# Antibody variants against a DUF4326 domain-containing protein

The target is a DUF4326 domain-containing protein from Streptomyces: MTSPPARVQRARIKGQPGMPPGAVYVGRPTRWGSPFTVAGAIDNGYAETPEQARAVCTTVFRSWLRGNRDWWMGPKADATRERILAGLPELRGRDLACWCPLPAEGETDHCHAAVLLEIANQPDKQA

The starting antibody Fv, with its heavy chain (HC) and light chain (LC) each numbered sequentially: VH: QVQLVQSGAEVKKPGASVKVSCKAFGYTFTDYNMHWVRQAPGQGLEWVGWIIIKEDRTRYAQKFQGRVTMTRDTSISTAYMELSRLRSDDTAVYYCARTLRLKGAAAIWGQGTMVTVSS VL: DIQMTQSPSSVSASVGDRVTIACRASEMISNSLNWYQQRPGKAPQLLIYAASTLESGVPSRFSGSGSGTDFTLTINSLQPEDFATYYCQQYLLAPLTFGGGTKLEIK

Predicted complex (target, then binder):
Amino acid sequence: MTSPPARVQRARIKGQPGMPPGAVYVGRPTRWGSPFTVAGAIDNGYAETPEQARAVCTTVFRSWLRGNRDWWMGPKADATRERILAGLPELRGRDLACWCPLPAEGETDHCHAAVLLEIANQPDKQA
Amino acid sequence: QVQLVQSGAEVKKPGASVKVSCKAFGYTFTDYNMHWVRQAPGQGLEWVGWIIIKEDRTRYAQKFQGRVTMTRDTSISTAYMELSRLRSDDTAVYYCARTLRLKGAAAIWGQGTMVTVSS
Amino acid sequence: DIQMTQSPSSVSASVGDRVTIACRASEMISNSLNWYQQRPGKAPQLLIYAASTLESGVPSRFSGSGSGTDFTLTINSLQPEDFATYYCQQYLLAPLTFGGGTKLEIK
């Protein structure tokens, strides 16, 4: 019997990875990093605080993975999305690590890693 | 004075096309973007799409994809929306509205162009 | 697509009344929300952007509140010119969807 996979927060610890040994870091510059940044959301007027920006970026990342090209379009964007989707089996069952703060108990986790956790662990749908 | 002036009302038969114009006055046309929004009689507002004026790049709501074309002519500060293969449920007032940021608030709207599609 | 659900669909009120109109987004949109007023036969007019920022020239009796998914337009002390239809619109992600509208009628 195994614990369900969880989103974990990576910490800055000198000389150490800052996350459990079995967790996969999914932030930039890895293949799973979100192209949508907190700074970008604030600089373009979609958010006033980093907390709001994380929520916005999570909404946009989820929509983009579903094929929405509004925030980023073109062959590079499409190839990046396809690489992430093709890599999802590698994430199944694994804890996923990101720098984002963890949410308070019962609150939504506004992090791209939470999106990846959700979609990588969904029951098999389409071949 | 900042203003958008649209072409006049059109009556069309099903299967035809319509091209609505939106002429800009009082500002630098290429510094802003243009959205098109429609409203069927007695109904709400529906976003049709946008054109990035400087780049001549468009995005359309999926239900119009393949039937709508948005263009512009920067030499006369005019945006256009063409809708083809018209059906009776395309009967609506069509508005142009400008925004500074591509995704933002539209403070300046055209007066609207009524397009009626009837047999 | 982000769905915008607006309520009520209509409301009857008298001059001097206080009215609230609700708008809910199907996804978290932070403050990327506009409110428009449309008088019969006229183009929409921008009232509020960024959920709570009044457009220049809009009377202070209009206010917007909310962040995230739940938003409210409030009109304090209705005036005769306020009887119109009101629309919310999200502008985070295309298609830039509108709410279904709220028609404010004189009682």
């Amino acid at each position: 019997m195994t614990s369900p996979p969880a989103r974990v927060q990576r910490a800055r610890i000198k000389g150490q990875p800052g996350m459990p040994p079995g967790a996969v870091y999914v932030g930039r510059p890895t293949r799973w990093g979100s192209p949508f940044t907190v700074a970008g959301a604030i600089d373009n007027g979609y958010a006033e605080t980093p907390e709001q920006a994380r929520a916005v970026c999570t909404t946009v990342f989820r929509s983009w993975l579903r094929g929405n090209r509004d925030w980023w379009m073109g062959p590079k964007a499409d190839a990046t999305r396809e690489r992430i989707l093709a890599g999802l089996p590698e994430l199944r069952g694994r804890d996923l690590a990101c720098w984002c703060p963890l949410p308070a108990e019962g609150e939504t986790d506004h992090c791209h890693a939470a999106v990846l956790l959700e979609i990588a662990n969904q029951p098999d749908k389409q071949a | 004075q900042v203003q958008l002036v649209q072409s006049g009302a059109e009556v069309k038969k099903p299967g035809a096309s319509v091209k609505v114009s939106c002429k800009a006055f009082g500002y630098t046309f290429t510094d802003y973007n243009m959205h098109w929004v429609r409203q069927a009689p007695g109904q709400g507002l529906e976003w049709v799409g946008w054109i990035i004026i400087k780049e001549d790049r468009t995005r359309y709501a999926q239900k119009f994809q393949g039937r709508v074309t948005m263009t512009r002519d920067t030499s006369i500060s005019t945006a256009y929306m063409e809708l083809s293969r018209l059906r009776s449920d395309d009967t609506a007032v069509y508005y142009c509205a400008r925004t500074l940021r591509l995704k933002g608030a539209a403070a300046i709207w055209g007066q609207g162009t009524m397009v009626t599609v009837s047999s | 697509d982000i769905q915008m659900t607006q309520s009520p669909s209509s409301v009857s009120a008298s001059v001097g009344d206080r009215v609230t109109i609700a708008c809910r987004a199907s996804e978290m949109i932070s403050n990327s929300l506009n409110w428009y007023q449309q008088r019969p036969g006229k183009a929409p007019q921008l009232l509020i952007y960024a959920a709570s920022t009044l457009e220049s020239g809009v009377p202070s009796r209009f206010s917007g509140s909310g962040s995230g998914t739940d938003f409210t337009l409030t009109i304090n002390s209705l005036q005769p010119e306020d009887f119109a239809t009101y629309y919310c619109q999200q502008y985070l992600l295309a298609p830039l969807t509108f709410g279904g509208g709220t028609k404010l009628e004189i009682k």

All structures and binding outcomes here are computed predictions, not laboratory measurements.

## HC G104R

What HC G104R does to predicted binding is strengthen it. The glycine in CDR-H3 has no lasting contact with the target, whereas arginine forms a salt bridge with target D70.

Its neighbors adjust. HC K103 gives up its own salt bridge and packing with target D70 and hydrogen bonds to the backbone of target G45, while HC R101 loses its bond to the backbone of target N44. Arginine's broad, charged tip may be a better partner for the aspartate, though the rearrangement could also contribute. The change is kept.

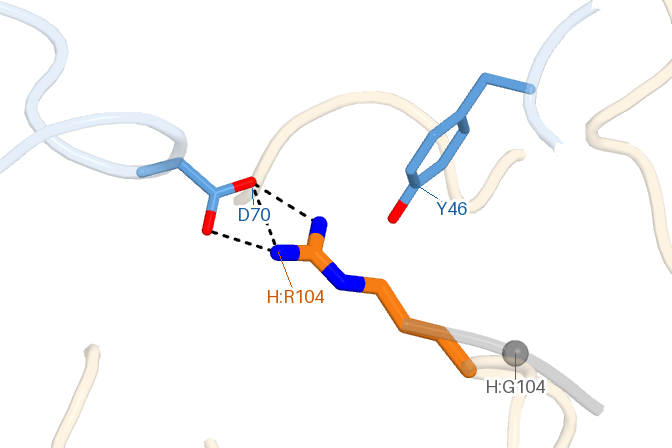
HC G104R, with the old side chain in gray, the new one in orange, and target Y46 and D70 in blue. These views use one predicted model apiece and draw its polar contacts as dashes; only those that persist from model to model count as bonds in the text.

## LC L93K

Here LC L93K sharply lowers predicted binding. The CDR-L3 leucine rests against target V60, and with lysine the antibody can no longer be placed reliably on the target. A likely cause is the cost of putting a charge against a nonpolar surface. Leucine stays.

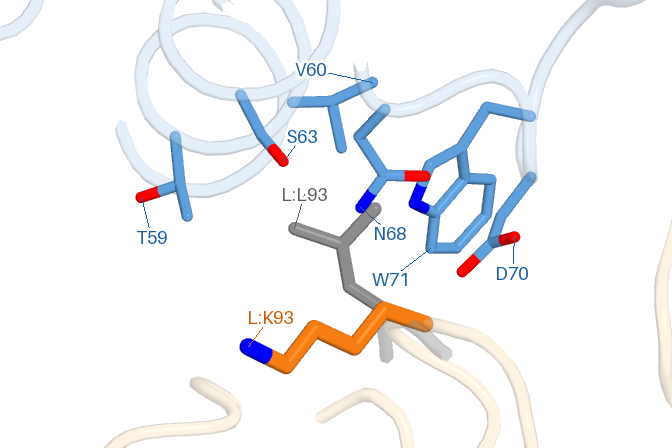
LC L93K beside target T59, V60, S63 and W71.

## HC R59Y

Compared with the best design so far, HC R59Y raises predicted affinity. In that design, the CDR-H2 arginine hydrogen bonds to the backbone of target R69 and leans on target M73. Tyrosine instead hydrogen bonds to target N68 and lies against target R69 and D70.

The gain could come from this new fit or from removing a positive charge next to a target arginine. HC Y59 is carried forward.

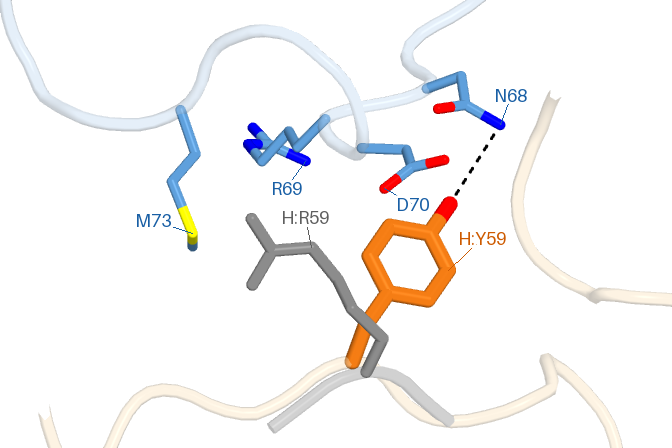
HC R59Y with target N68, R69, D70 and M73.

## HC Y59K

With HC Y59K, modelled binding weakens greatly. The tyrosine's contacts with target N68, R69 and D70 disappear, and lysine finds no stable partner. Both positively charged residues fare worse here than tyrosine, which suggests repulsion from target R69 despite the acidic residue beside it. The change is dropped.

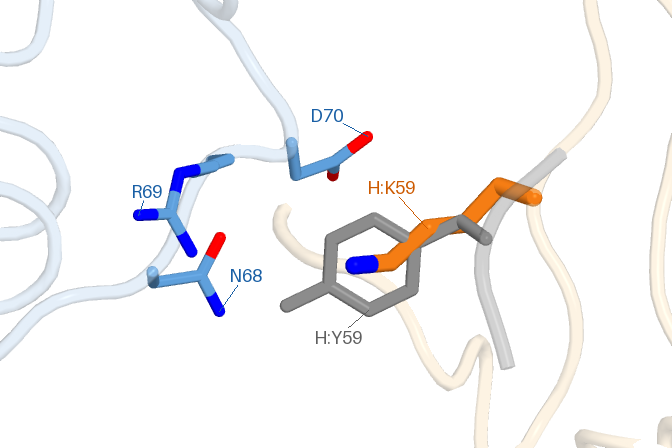
HC Y59K near target N68, R69 and D70.

## LC S30V

The predicted effect of LC S30V is to strengthen binding. The CDR-L1 serine only grazes target Y46, Q52 and V56, while valine settles against Q52 and V56 on a target helix. Its branched, nonpolar side chain probably covers this surface better than a small hydroxyl can. LC V30 joins the best design so far.

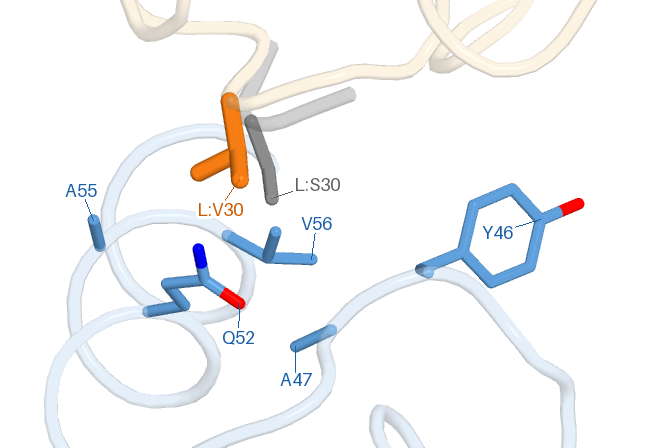
LC S30V among target Y46, Q52, A55 and V56.

## HC Y59H

Here HC Y59H keeps predicted binding about steady. Histidine stays against target D70 but lacks the tyrosine's hydrogen bond to target N68 and its packing with target R69. Those contacts therefore seem dispensable, at least with a mostly neutral replacement. Tyrosine is retained.

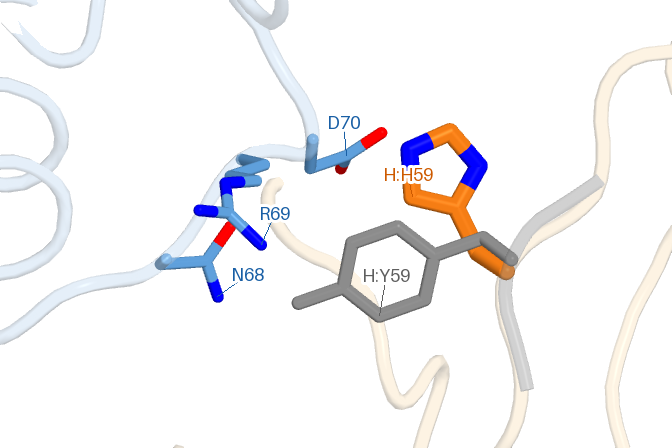
HC Y59H alongside target N68, R69 and D70.

## LC A94G

With the best design so far as the baseline, LC A94G leaves computed affinity about level. This CDR-L3 residue hydrogen bonds to target N68 and D70 through its backbone, and glycine does so too. Only the alanine's packing against target D70 is lost, so its methyl group appears to add little. The design keeps alanine.

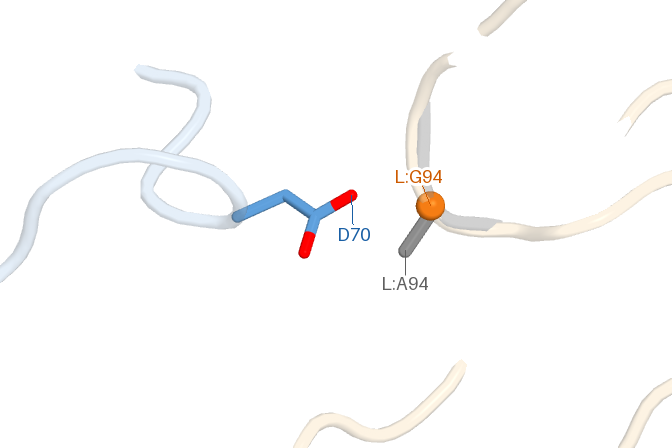
LC A94G next to target D70.

## HC Y59N

With HC Y59N, predicted binding holds roughly steady. Asparagine gives up the tyrosine's hydrogen bond and packing along the target loop and merely brushes target D70.

Lysine also loses those contacts, yet does far worse. That contrast points to charge, more than lost contact, as the trouble with lysine. HC Y59 remains.

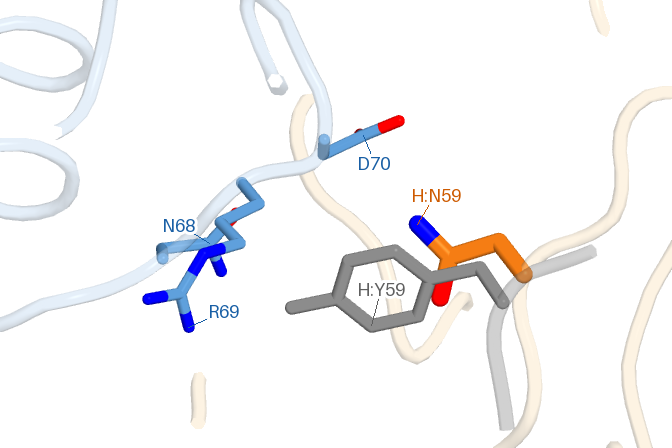
HC Y59N with target N68, R69 and D70.

## LC M28I

What LC M28I does to modelled binding is leave it much as it is. The CDR-L1 methionine touches target A55 and H110, and its backbone hydrogen bonds to target T59. The shorter isoleucine keeps only the backbone bond, and LC L93 also loses contact with target T59. The lost packing apparently matters little, but with no gain, methionine stays.

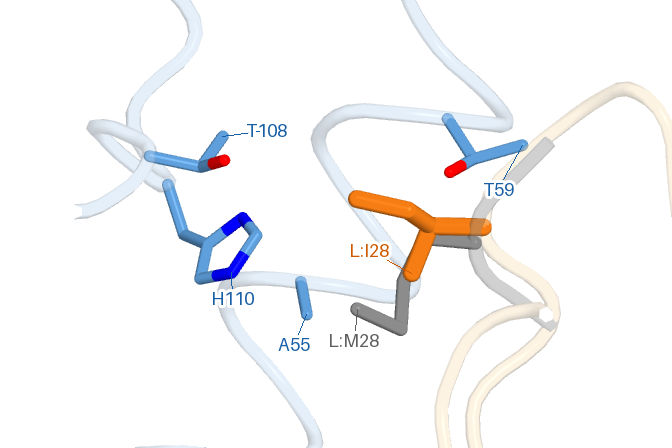
LC M28I near target A55, T59, T108 and H110.

## LC L92R

Here LC L92R lowers predicted binding by a wide margin. The CDR-L3 leucine nestles among target Y46, T59 and V60, with a hydrogen bond from its backbone to target W71. The arginine variant has no dependable bound arrangement, so its contacts cannot be read. A long, charged side chain probably suits this largely nonpolar patch poorly, and the change is discarded.

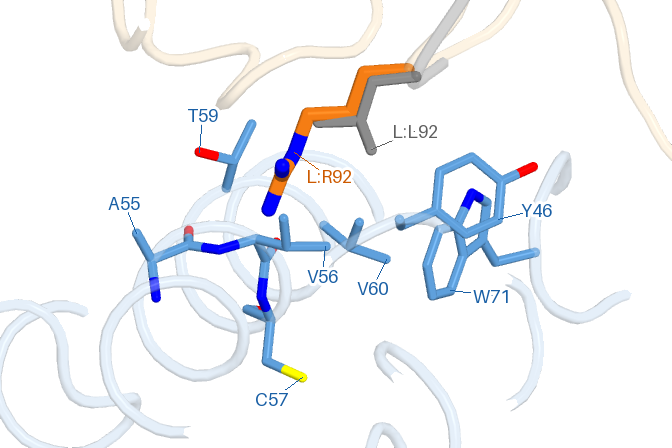
LC L92R laid onto the earlier design's pose, with target Y46, V56, T59, V60 and W71.

## LC L92G

Relative to the best design so far, LC L92G greatly lowers predicted affinity. Glycine removes the side chain that meets target Y46, T59 and V60, and again the antibody's placement becomes uncertain.

Avoiding charge is evidently not enough here. The site seems to need nonpolar bulk, and glycine may also loosen the loop. Leucine is kept.

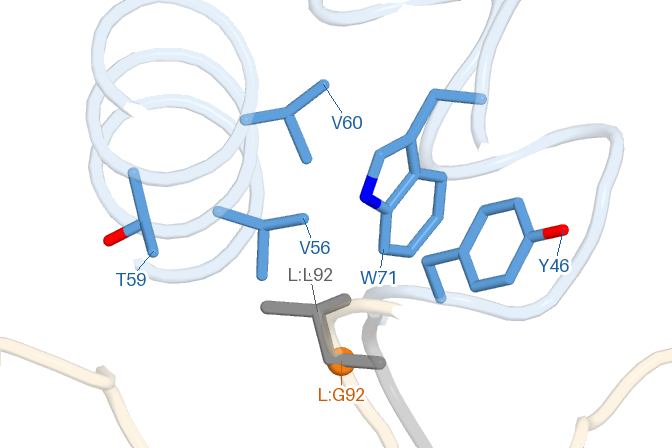
LC L92G among target Y46, V56, T59, V60 and W71.

## LC Y91F

With LC Y91F, computed binding is about the same. In CDR-L3, phenylalanine sits against target Y46 just as tyrosine does, suggesting that the hydroxyl contributes little. The change is not carried forward.

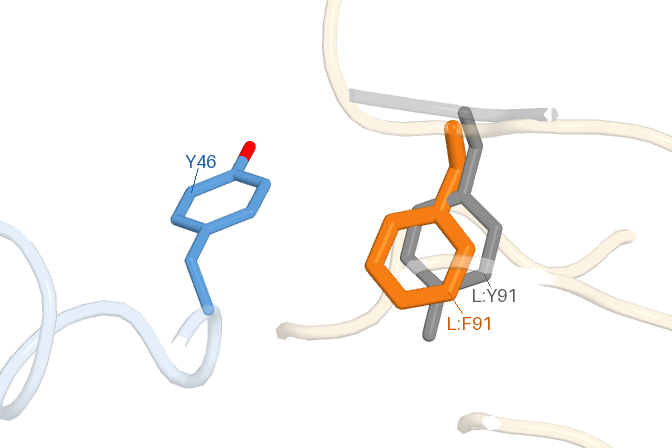
LC Y91F beside target Y46.

## LC Y91V

LC Y91V is predicted to leave binding essentially as it is. The smaller valine only skims target Y46, where the tyrosine ring makes firm contact. Hydrogen bonds also disappear between HC K103 and the backbone of target G45, and between HC R104 and target Y46. The contacts do not explain why these losses cost so little. Tyrosine stays.

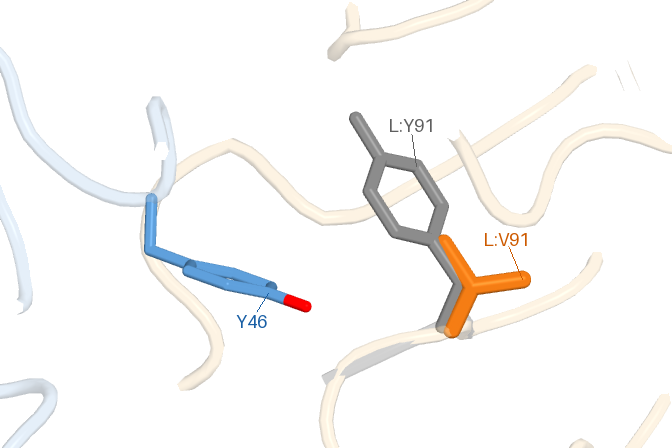
LC Y91V next to target Y46.

## HC Y59F

Here HC Y59F keeps modelled binding about level. Without the hydroxyl, the hydrogen bond to target N68 is gone, and the ring rests on target N68 and D70 instead of R69 and D70. This fits a position that accepts a range of neutral side chains. The design retains tyrosine.

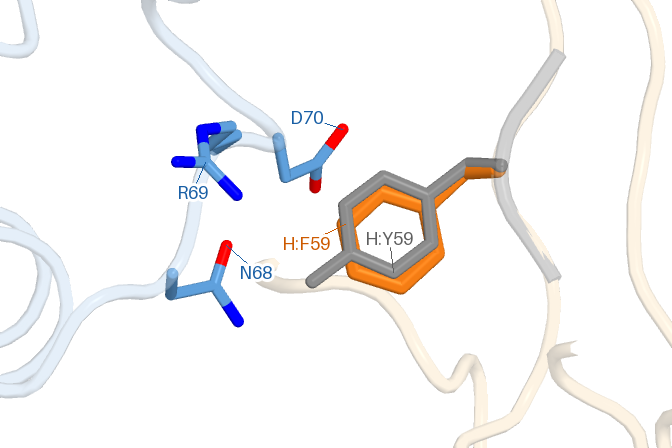
HC Y59F alongside target N68, R69 and D70.

## LC E55Q

Against the best design so far, LC E55Q keeps predicted affinity near baseline. Neither glutamate nor glutamine at this CDR-L2 position makes a persistent contact with the target, which is probably why removing the charge has little effect. Glutamate remains.

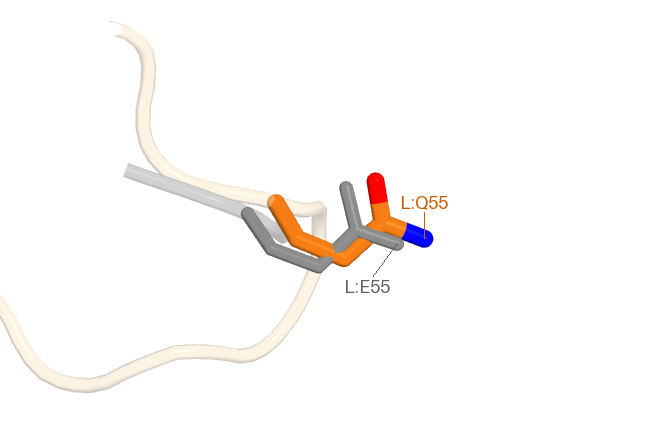
LC E55Q, with no target residue close enough to be drawn.

## LC N31F

With LC N31F, expected binding holds about steady. The CDR-L1 asparagine hardly reaches target Y46, while phenylalanine spreads across target Y46, A47, E48 and Q52. The contacts alone do not explain why this wider footprint brings no clear benefit, and the change is left out.

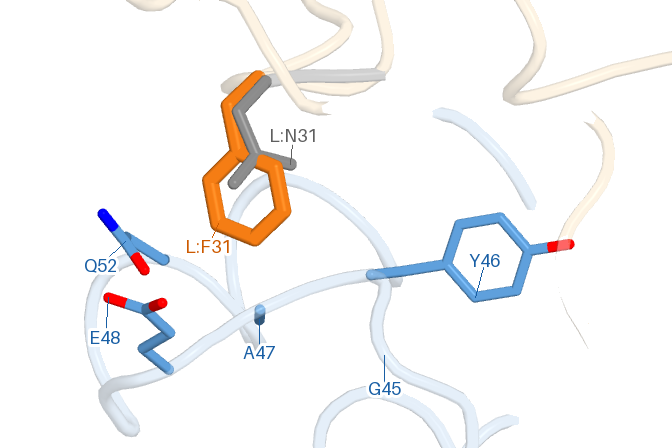
LC N31F with target G45, Y46, A47, E48 and Q52.

## The final design: HC R59Y/G104R and LC S30V

The best design overall combines HC R59Y/G104R with LC S30V. It is predicted to bind far better than the starting antibody, and its interface is modelled with confidence.

Its sequence: VH: QVQLVQSGAEVKKPGASVKVSCKAFGYTFTDYNMHWVRQAPGQGLEWVGWIIIKEDRTYYAQKFQGRVTMTRDTSISTAYMELSRLRSDDTAVYYCARTLRLKRAAAIWGQGTMVTVSS VL: DIQMTQSPSSVSASVGDRVTIACRASEMIVNSLNWYQQRPGKAPQLLIYAASTLESGVPSRFSGSGSGTDFTLTINSLQPEDFATYYCQQYLLAPLTFGGGTKLEIK

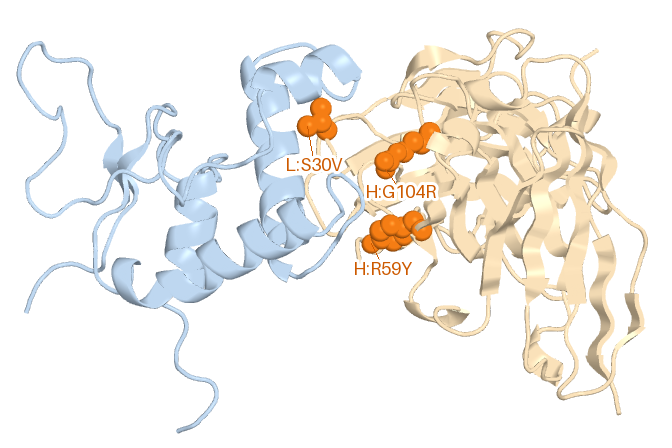
The whole final complex, with the target in pale blue, the antibody in pale orange and the side chains that differ from the start as orange spheres.

## What this target wants from a binder

The predictions favor nonpolar side chains against the target's helical surface. LC L92 meets target Y46, T59 and V60, and LC L93 meets target T59, V60 and S63. Both appear central, and valine at LC 30 usefully extends the patch to target Q52 and V56.

Along the target loop from N68 to M73, they favor carefully placed charge: arginine at HC 104 to pair with target D70, but a neutral residue at HC 59, where tyrosine, phenylalanine, histidine and asparagine perform similarly. Backbone hydrogen bonds from LC M28, L92 and A94 also line the interface, as does a salt bridge from LC E27 to target R66 that no variant tests.

The substitutions tried at LC 28, 31, 55, 91 and 94 make little predicted difference, even when contacts come or go. What the predictions argue against is positive charge at HC 59, LC 92 or LC 93, and stripping away the side chain at LC 92.